Fitting a minibinder to a DUF3293 domain

The chemical problem at this site is to cover exposed aromatic, aliphatic and proline side chains while satisfying the charges and backbone groups among them. The target is a DUF3293 domain-containing protein from an Opitutae bacterium, and the binder is a helical chain of 64 residues. All structures and effects on binding come from a model's predictions, and none is measured.

Target sequence: MNREYFKTIFLIPKIPEFWPVEFAIITANNPMDVKLPDQENDLRNQKLFDKIRDKVFLNIVGSSPDRSHQEHSFALTCSIQEAIQIGEEFEQRAVFYVREGMLKLIECSSSKSQEMGSFEDRLLLG

Starting binder: MSKKEKKVLKELRKIKKKYRKLKDEKDVKVEEISTNRWQDVFRVVKESGLSAKERRKIFRKVFR

Predicted complex (target, then binder):
Amino acid sequence: MNREYFKTIFLIPKIPEFWPVEFAIITANNPMDVKLPDQENDLRNQKLFDKIRDKVFLNIVGSSPDRSHQEHSFALTCSIQEAIQIGEEFEQRAVFYVREGMLKLIECSSSKSQEMGSFEDRLLLG
Amino acid sequence: MSKKEKKVLKELRKIKKKYRKLKDEKDVKVEEISTNRWQDVFRVVKESGLSAKERRKIFRKVFR
């Protein structure tokens, strides 16, 4: 798994007081880690938004620690299997999943997961 | 289904209907709707007194 995934922080303009027991964080940006122009990534994320617009979701940004690389993403309550299915549909190498405050990275092709520690410790205003 | 579960189910369906109506209104900001819905839903779920398994079951009945 690319080491950059394990450094990810999450940026949100206003931190919600209430969170589900489990949820996924998924983007349509940069399929298979191939960097695309912003306009193309926006179109891809628009398609993901259209798929989930009637679900309960939250806008959130996955970011490098220095904030130089940012991917607009969506937090949504779903099963791990649903998260993998959405990630695969949008050609993502991996998705993030949070259960009881503990963050993990799930590789879509294998369903293998790796623990990343506390989600709250990676959650910043921005 | 328990009395608690039925109450939460009713409240979640009410929230779903509220925000469906708000999406149809002119000049409504989509980001504000999603954030407020997230807050309302997960406040009800957290305050329900239901187990994690029961919360997942009820949530899926409404927002599947």
């Amino acid at each position: 798994m690319n080491r950059e995934y394990f450094k990810t922080i999450f940026l949100i303009p206003k931190i919600p007081e209430f969170w589900p027991v489990e949820f996924a964080i998924i983007t349509a940006n940069n399929p298979m880690d191939v960097k695309l122009p912003d306009q193309e990534n926006d179109l891809r994320n628009q398609k993901l938004f259209d798929k989930i617009r009637d679900k309960v979701f939250l806008n959130i940004v996955g970011s490098s620690p220095d904030r130089s690389h940012q991917e607009h993403s969506f937090a949504l309550t779903c099963s791990i299997q649903e998260a993998i299915q959405i990630g695969e549909e949008f050609e993502q190498r991996a998705v993030f999943y949070v259960r009881e405050g503990m963050l993990k990275l799930i590789e879509c092709s294998s369903s293998k997961s790796q623990e990343m520690g506390s989600f709250e410790d990676r959650l910043l205003l921005g | 289904m328990s009395k608690k579960e039925k109450k939460v189910l009713k409240e979640l369906r009410k929230i779903k209907k509220k925000y469906r109506k708000l999406k149809d209104e002119k000049d409504v900001k989509v980001e504000e709707i999603s954030t407020n819905r997230w807050q309302d839903v997960f406040r009800v779920v957290k305050e329900s007194g239901l187990s994690a398994k029961e919360r997942r079951k009820i949530f899926r009945k409404v927002f599947r």

At the start, the binder's second helix makes most of the contacts. Its Trp38 lies among target Pro16, Trp19, Pro20, Val56, Phe57, Leu58 and Ala75, with its Phe42 alongside. The first helix approaches target Asp54, and the third reaches target Val56 and Thr77. Each step makes replacements in the binder and is compared with the running best.

Step 1, E31R, improves predicted binding. Glu31, in the second helix, only grazes target Asn59, whereas arginine hydrogen-bonds to Asn45 and Asn59 and rests against Phe49. Its length and hydrogen-bond donors probably suit this patch of amides beside a ring. The binder also gains hydrogen bonds to target Arg53 and Gln46, while its Lys23 loses a salt bridge to Asp54. This becomes the running best.

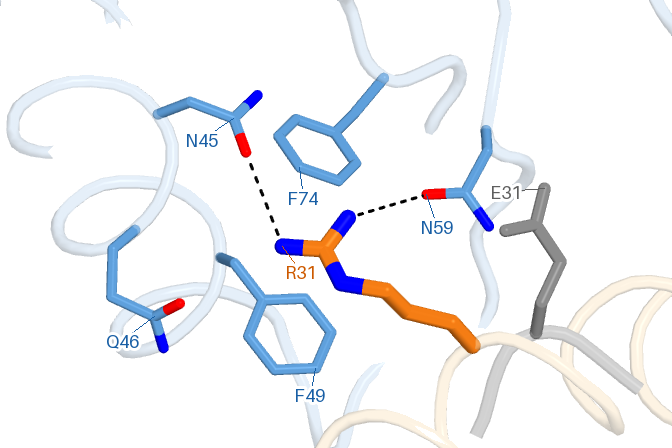
E31R near target Asn45, Phe49 and Asn59, with the old side chain gray, the new one orange and target residues blue. In every panel, a dashed line is a polar contact in that particular model; the text follows the consensus of the predictions, so the two can differ.

Step 2, R37N, is expected to hurt badly. Binder Arg37 hydrogen-bonds to the backbone of target Arg53 and Lys55 and lies against Val56. Asparagine keeps only the Lys55 bond, and the binder shifts. The shorter side chain seems unable to span this loop.

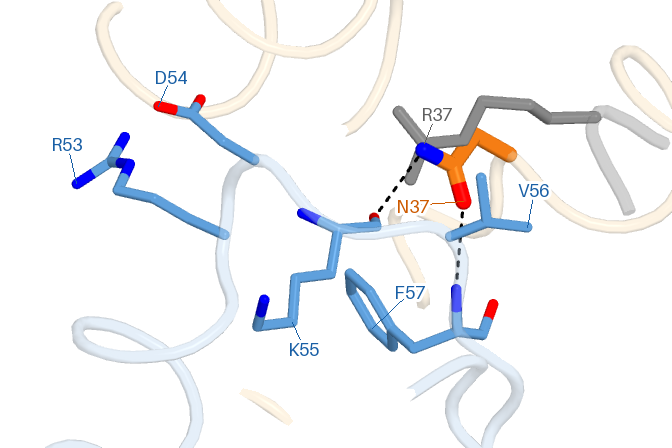
R37N beside the target stretch from Arg53 to Phe57.

In step 3, F42A+R60Q underperforms severely in silico. Binder Phe42 covers target Phe18, Trp19, Pro20 and Val56, while Arg60 hardly reaches Ser79. The model cannot place the variant with confidence. Removing the ring is the likelier cause, though the two replacements are not separated.

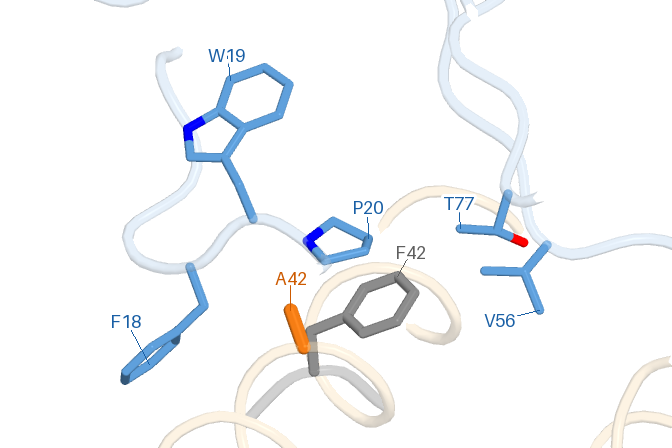
F42A with target Phe18, Trp19, Pro20, Val56 and Thr77.

Step 4, L22E+V30F, is less likely to bind, by the model. Binder position 22 loses its backbone hydrogen bond to target Arg53. Val30 nestles against target Phe49, Arg53 and Phe57, but phenylalanine only brushes Asn59 in a shifted pose. The ring may be too bulky here, although the glutamate could also be responsible.

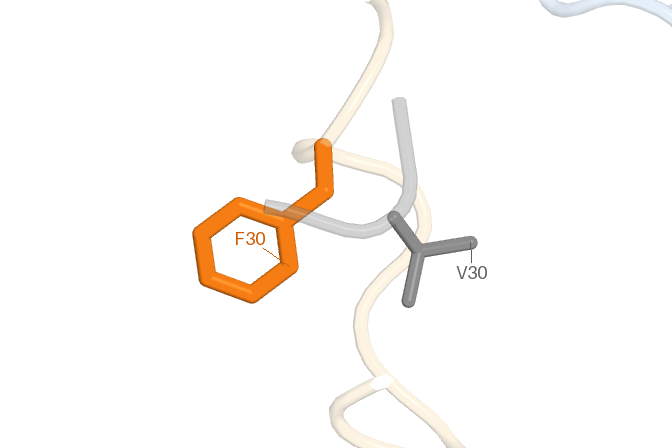
V30F, with the old binder laid onto the new pose and no target residue near enough to draw.

With T35K in step 5, predicted binding is reduced. Threonine and lysine both contact target Leu58, but the neighboring binder residues Val30, Arg31 and Ser34 each lose an interaction. A charged tip is plausibly a poor match for this nonpolar spot.

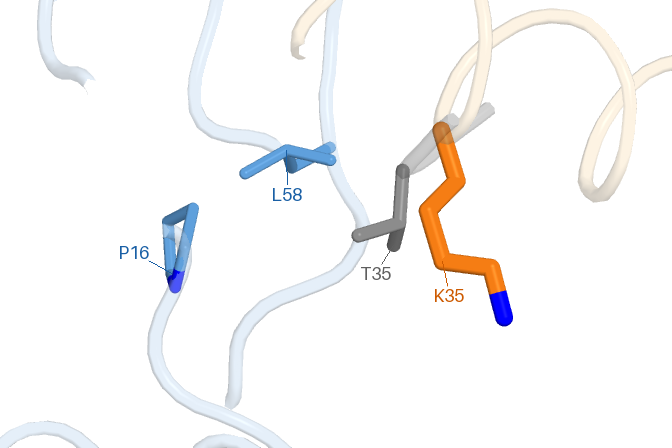
T35K beside target Pro16 and Leu58.

Step 6, R31D+R55Y, underperforms in silico. Aspartate keeps the hydrogen bond to target Asn59 but gives up Asn45 and Phe49. In the binder's third helix, tyrosine trades packing on target Val21 for glancing contacts. The loss of reach at position 31 fits step 1, but either replacement may contribute.

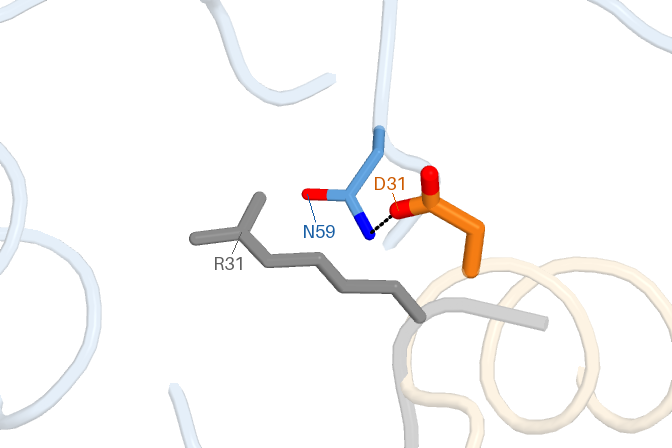
R31D near target Asn59, with the old binder laid onto the new pose.

V41M, in step 7, sharply reduces predicted binding. Both side chains touch target Val56, yet binder Arg31, Ser34 and Arg37 lose hydrogen bonds, and binder Arg60 comes near the like charge of target Arg99. Methionine may disturb the seating of the helix.

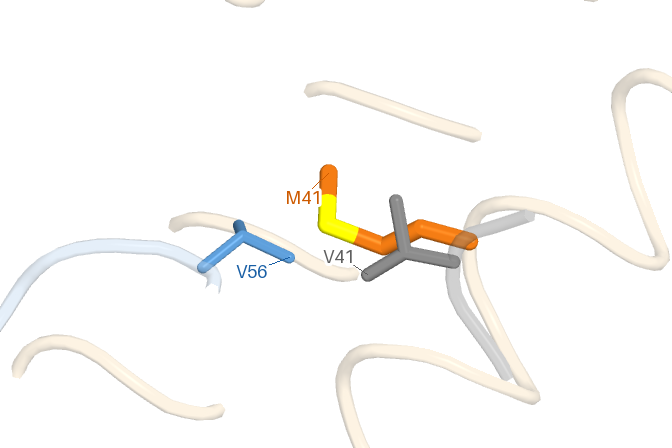
V41M against target Val56.

Step 8, K26R+V41L, leaves predicted binding about unchanged, and the running best stays. Binder loop position 26 still skims target Arg53, and leucine maintains the Val56 contact. The same hydrogen bonds vanish as in step 7, so their loss alone cannot explain that result. Branched side chains may suit position 41 better than methionine.

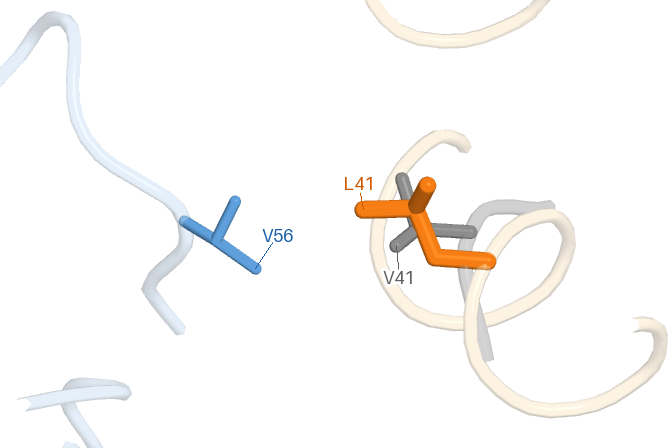
V41L against target Val56.

Step 9 tries K46P, which is far less likely to bind, by the model. Binder Lys46 lies against target Phe18, and with proline no reliable pose emerges. Proline lacks the backbone NH that a helix needs, so the damage may extend to the second helix itself.

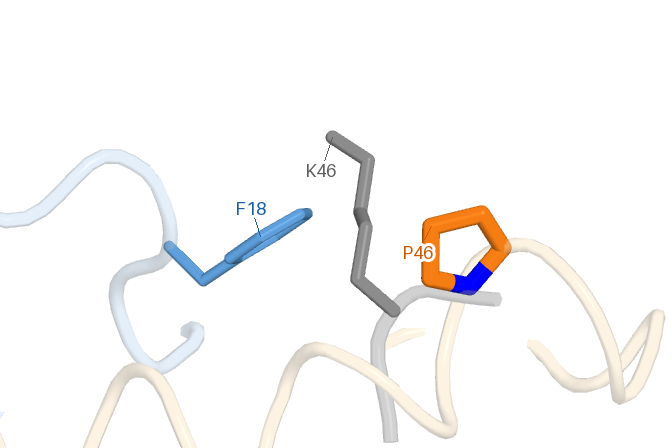
K46P near target Phe18, with the variant laid onto the earlier design's pose.

Step 10, R60I, is expected to hurt. Arginine in the binder's third helix makes only marginal contact with target Ser79, and isoleucine makes no lasting contact. So small a difference does not explain the outcome.

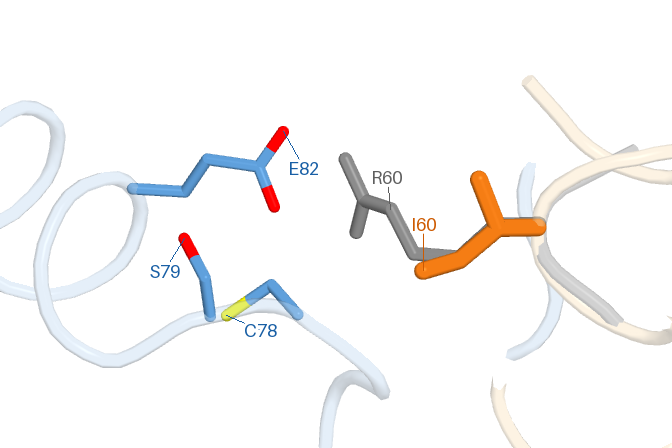
R60I near target Cys78, Ser79 and Glu82.

For D27M+W38E in step 11, predicted binding is greatly reduced. Binder Asp27 offers a salt bridge to target Arg53, a hydrogen bond to Gln46 and packing on Phe49. Trp38 fills the hydrophobic hollow and hydrogen-bonds to the backbone of target Phe18. The variant has no dependable placement. A charge in that hollow is probably very costly, though its share is not isolated.

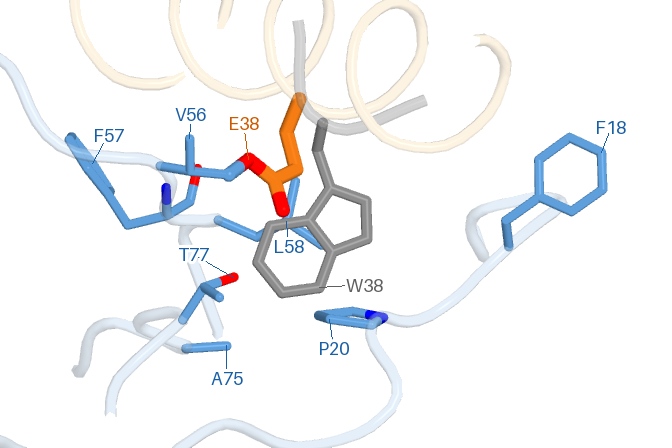
W38E among target Phe18, Pro20, Val56, Phe57, Leu58 and Ala75.

Step 12, K23M+F63Y, outperforms the running best in silico and replaces it. In the first helix, position 23 goes from light contact with target Arg53 and Asp54 to light contact with Phe49 and Arg53. Near the binder's end, tyrosine sits on Val56 as phenylalanine does. Binder Arg31 gains packing on Asn59, while the hydrogen bonds from Leu22, Glu25 and Asp27 disappear. Removing a positive charge near Arg53 may help, but neither replacement can be credited alone.

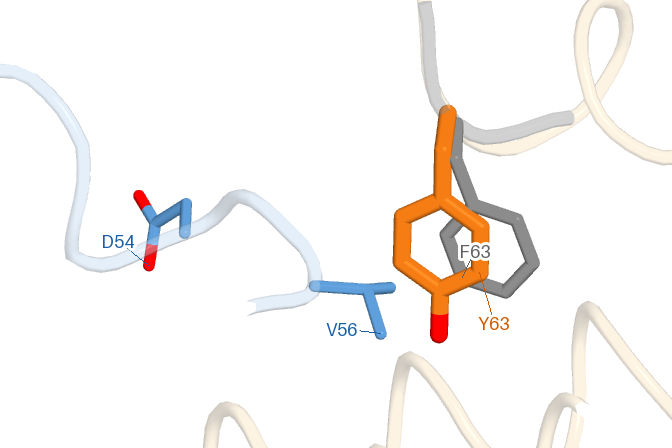
F63Y beside target Asp54 and Val56.

In step 13, S34Y reduces predicted binding. Binder Ser34 contacts target Phe57 and hydrogen-bonds to Asn59. Tyrosine adds packing on Phe49 but forfeits that bond, and binder Arg37 loses its hold on the Arg53 backbone. A small polar side chain seems the better fit.

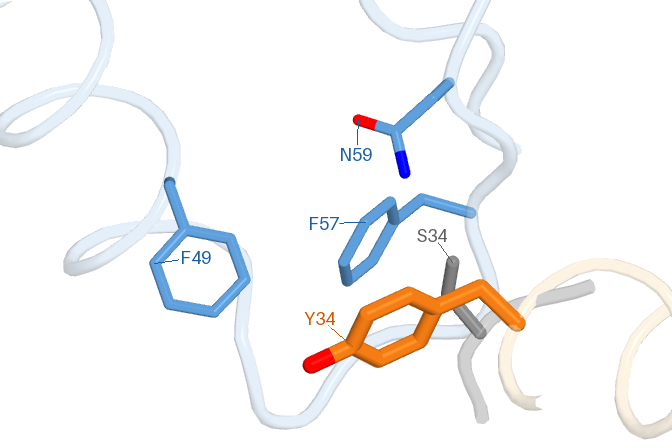
S34Y with target Phe49, Phe57 and Asn59.

Step 14, R20Y, is expected to hurt considerably. Arg20, in the binder's first helix, forms a salt bridge with target Asp54, whereas tyrosine finds no stable partner. Binder Phe42 also loses touch with Thr77. The charge pair may help anchor this helix.

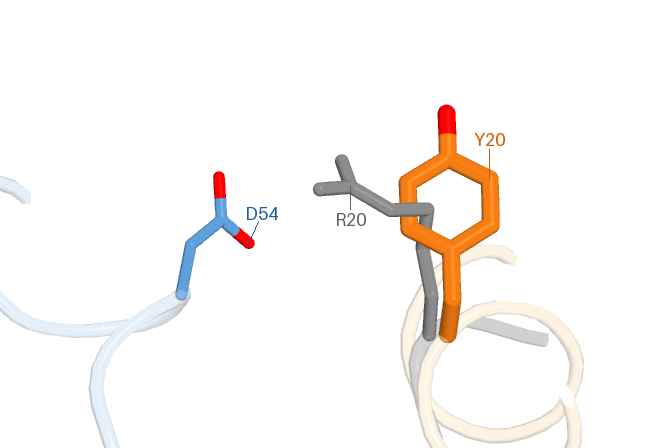
R20Y near target Asp54.

R43Q, in step 15, performs about the same in silico and is not kept. Both side chains lie against target Phe18, which suggests that this contact does not need a positive charge.

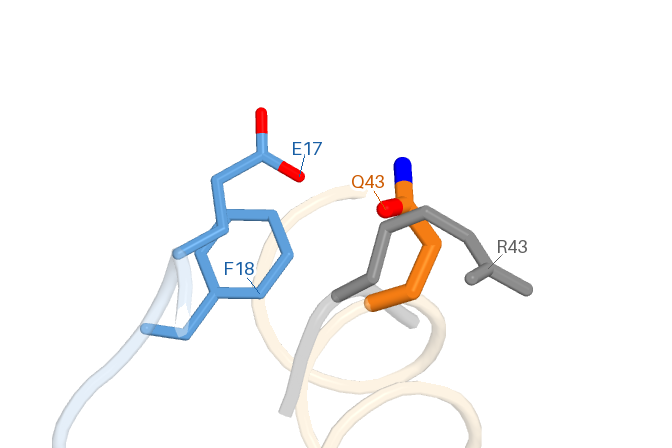
R43Q beside target Glu17 and Phe18.

Step 16, T35F, is expected to help. Threonine touches only target Leu58, while phenylalanine also reaches Lys14, Ile15 and Pro16. Binder Gln39 gains hydrogen bonds to the backbone of Glu17 and Phe18, although Trp38 and Phe42 each shed a contact. Alongside the lysine result, this suggests that the position favors a broad nonpolar surface. The variant becomes the running best.

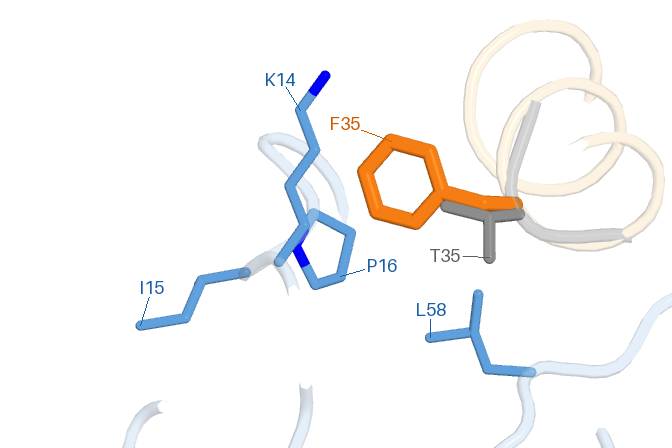
T35F with target Lys14, Ile15, Pro16 and Leu58.

After A52D in step 17, predicted binding is essentially unchanged. Alanine in the binder's third helix has no persistent contact, and aspartate merely grazes target Val21. The position appears peripheral, and the replacement is not carried forward.

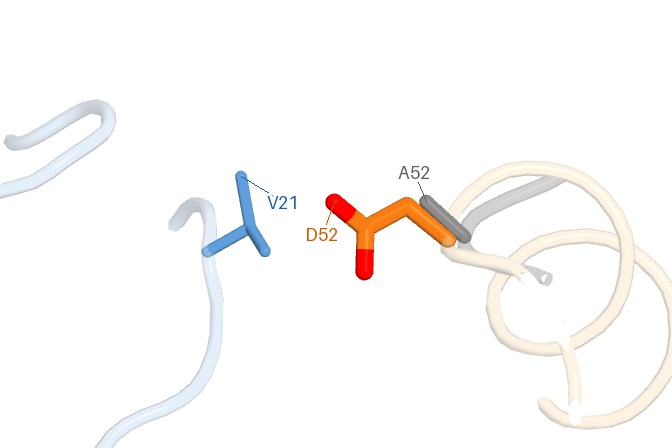
A52D near target Val21.

Step 18, D24A, is about as likely to bind as the running best, by the model, and is not kept. Alanine loses the first helix's salt bridge to target Arg53, while binder Phe42 regains contact with Phe18. The salt bridge is either dispensable or offset by that packing.

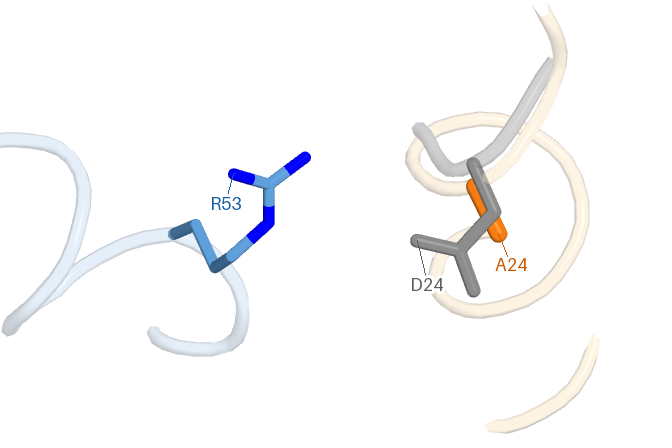
D24A near target Arg53.

The overall best is the design from step 16, carrying K23M+E31R+T35F+F63Y. It outperforms the start by a wide margin in silico, and its interface is predicted with confidence.

Final binder: MSKKEKKVLKELRKIKKKYRKLMDEKDVKVREISFNRWQDVFRVVKESGLSAKERRKIFRKVYR

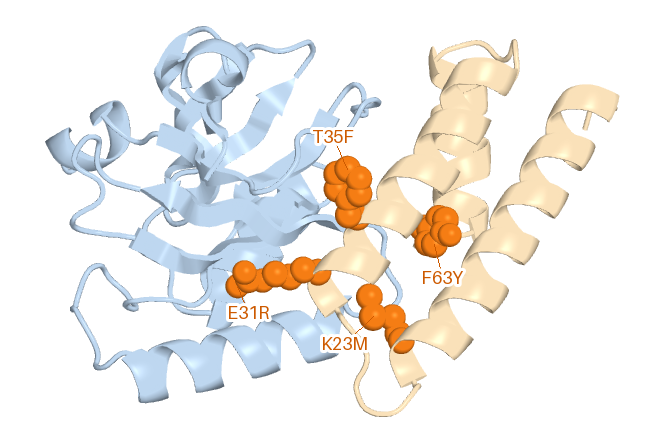
The final complex, with the target pale blue, the binder pale orange and side chains that differ from the start as orange spheres.

The predictions favor an aromatic center on the binder's second helix: Trp38 in the hollow around target Pro20 and Leu58, Phe42 over Pro20 and Val56, and Phe35 reaching Lys14 to Pro16. The evidence for Trp38 and Phe42 comes from their contacts and from paired replacements. Binder Val41, Phe59 and Tyr63 complete the cover over target Val56, and Met23, adopted together with Tyr63, lies by Phe49.

Around that center, the model prefers polar side chains of the proper reach: Arg31 and the small Ser34 at target Asn59, Arg37 along the backbone of Arg53 and Lys55, and Arg20 facing Asp54. Binder positions 24, 43 and 52 tolerate the changes tried. The predictions disfavor lysine at 35, a shortened side chain at 37, methionine at 41, proline at 46, isoleucine at 60 and tyrosine at 20 or 34. Less certainly, they also disfavor a bulky ring at 30 and the loss of the rings at 38 and 42.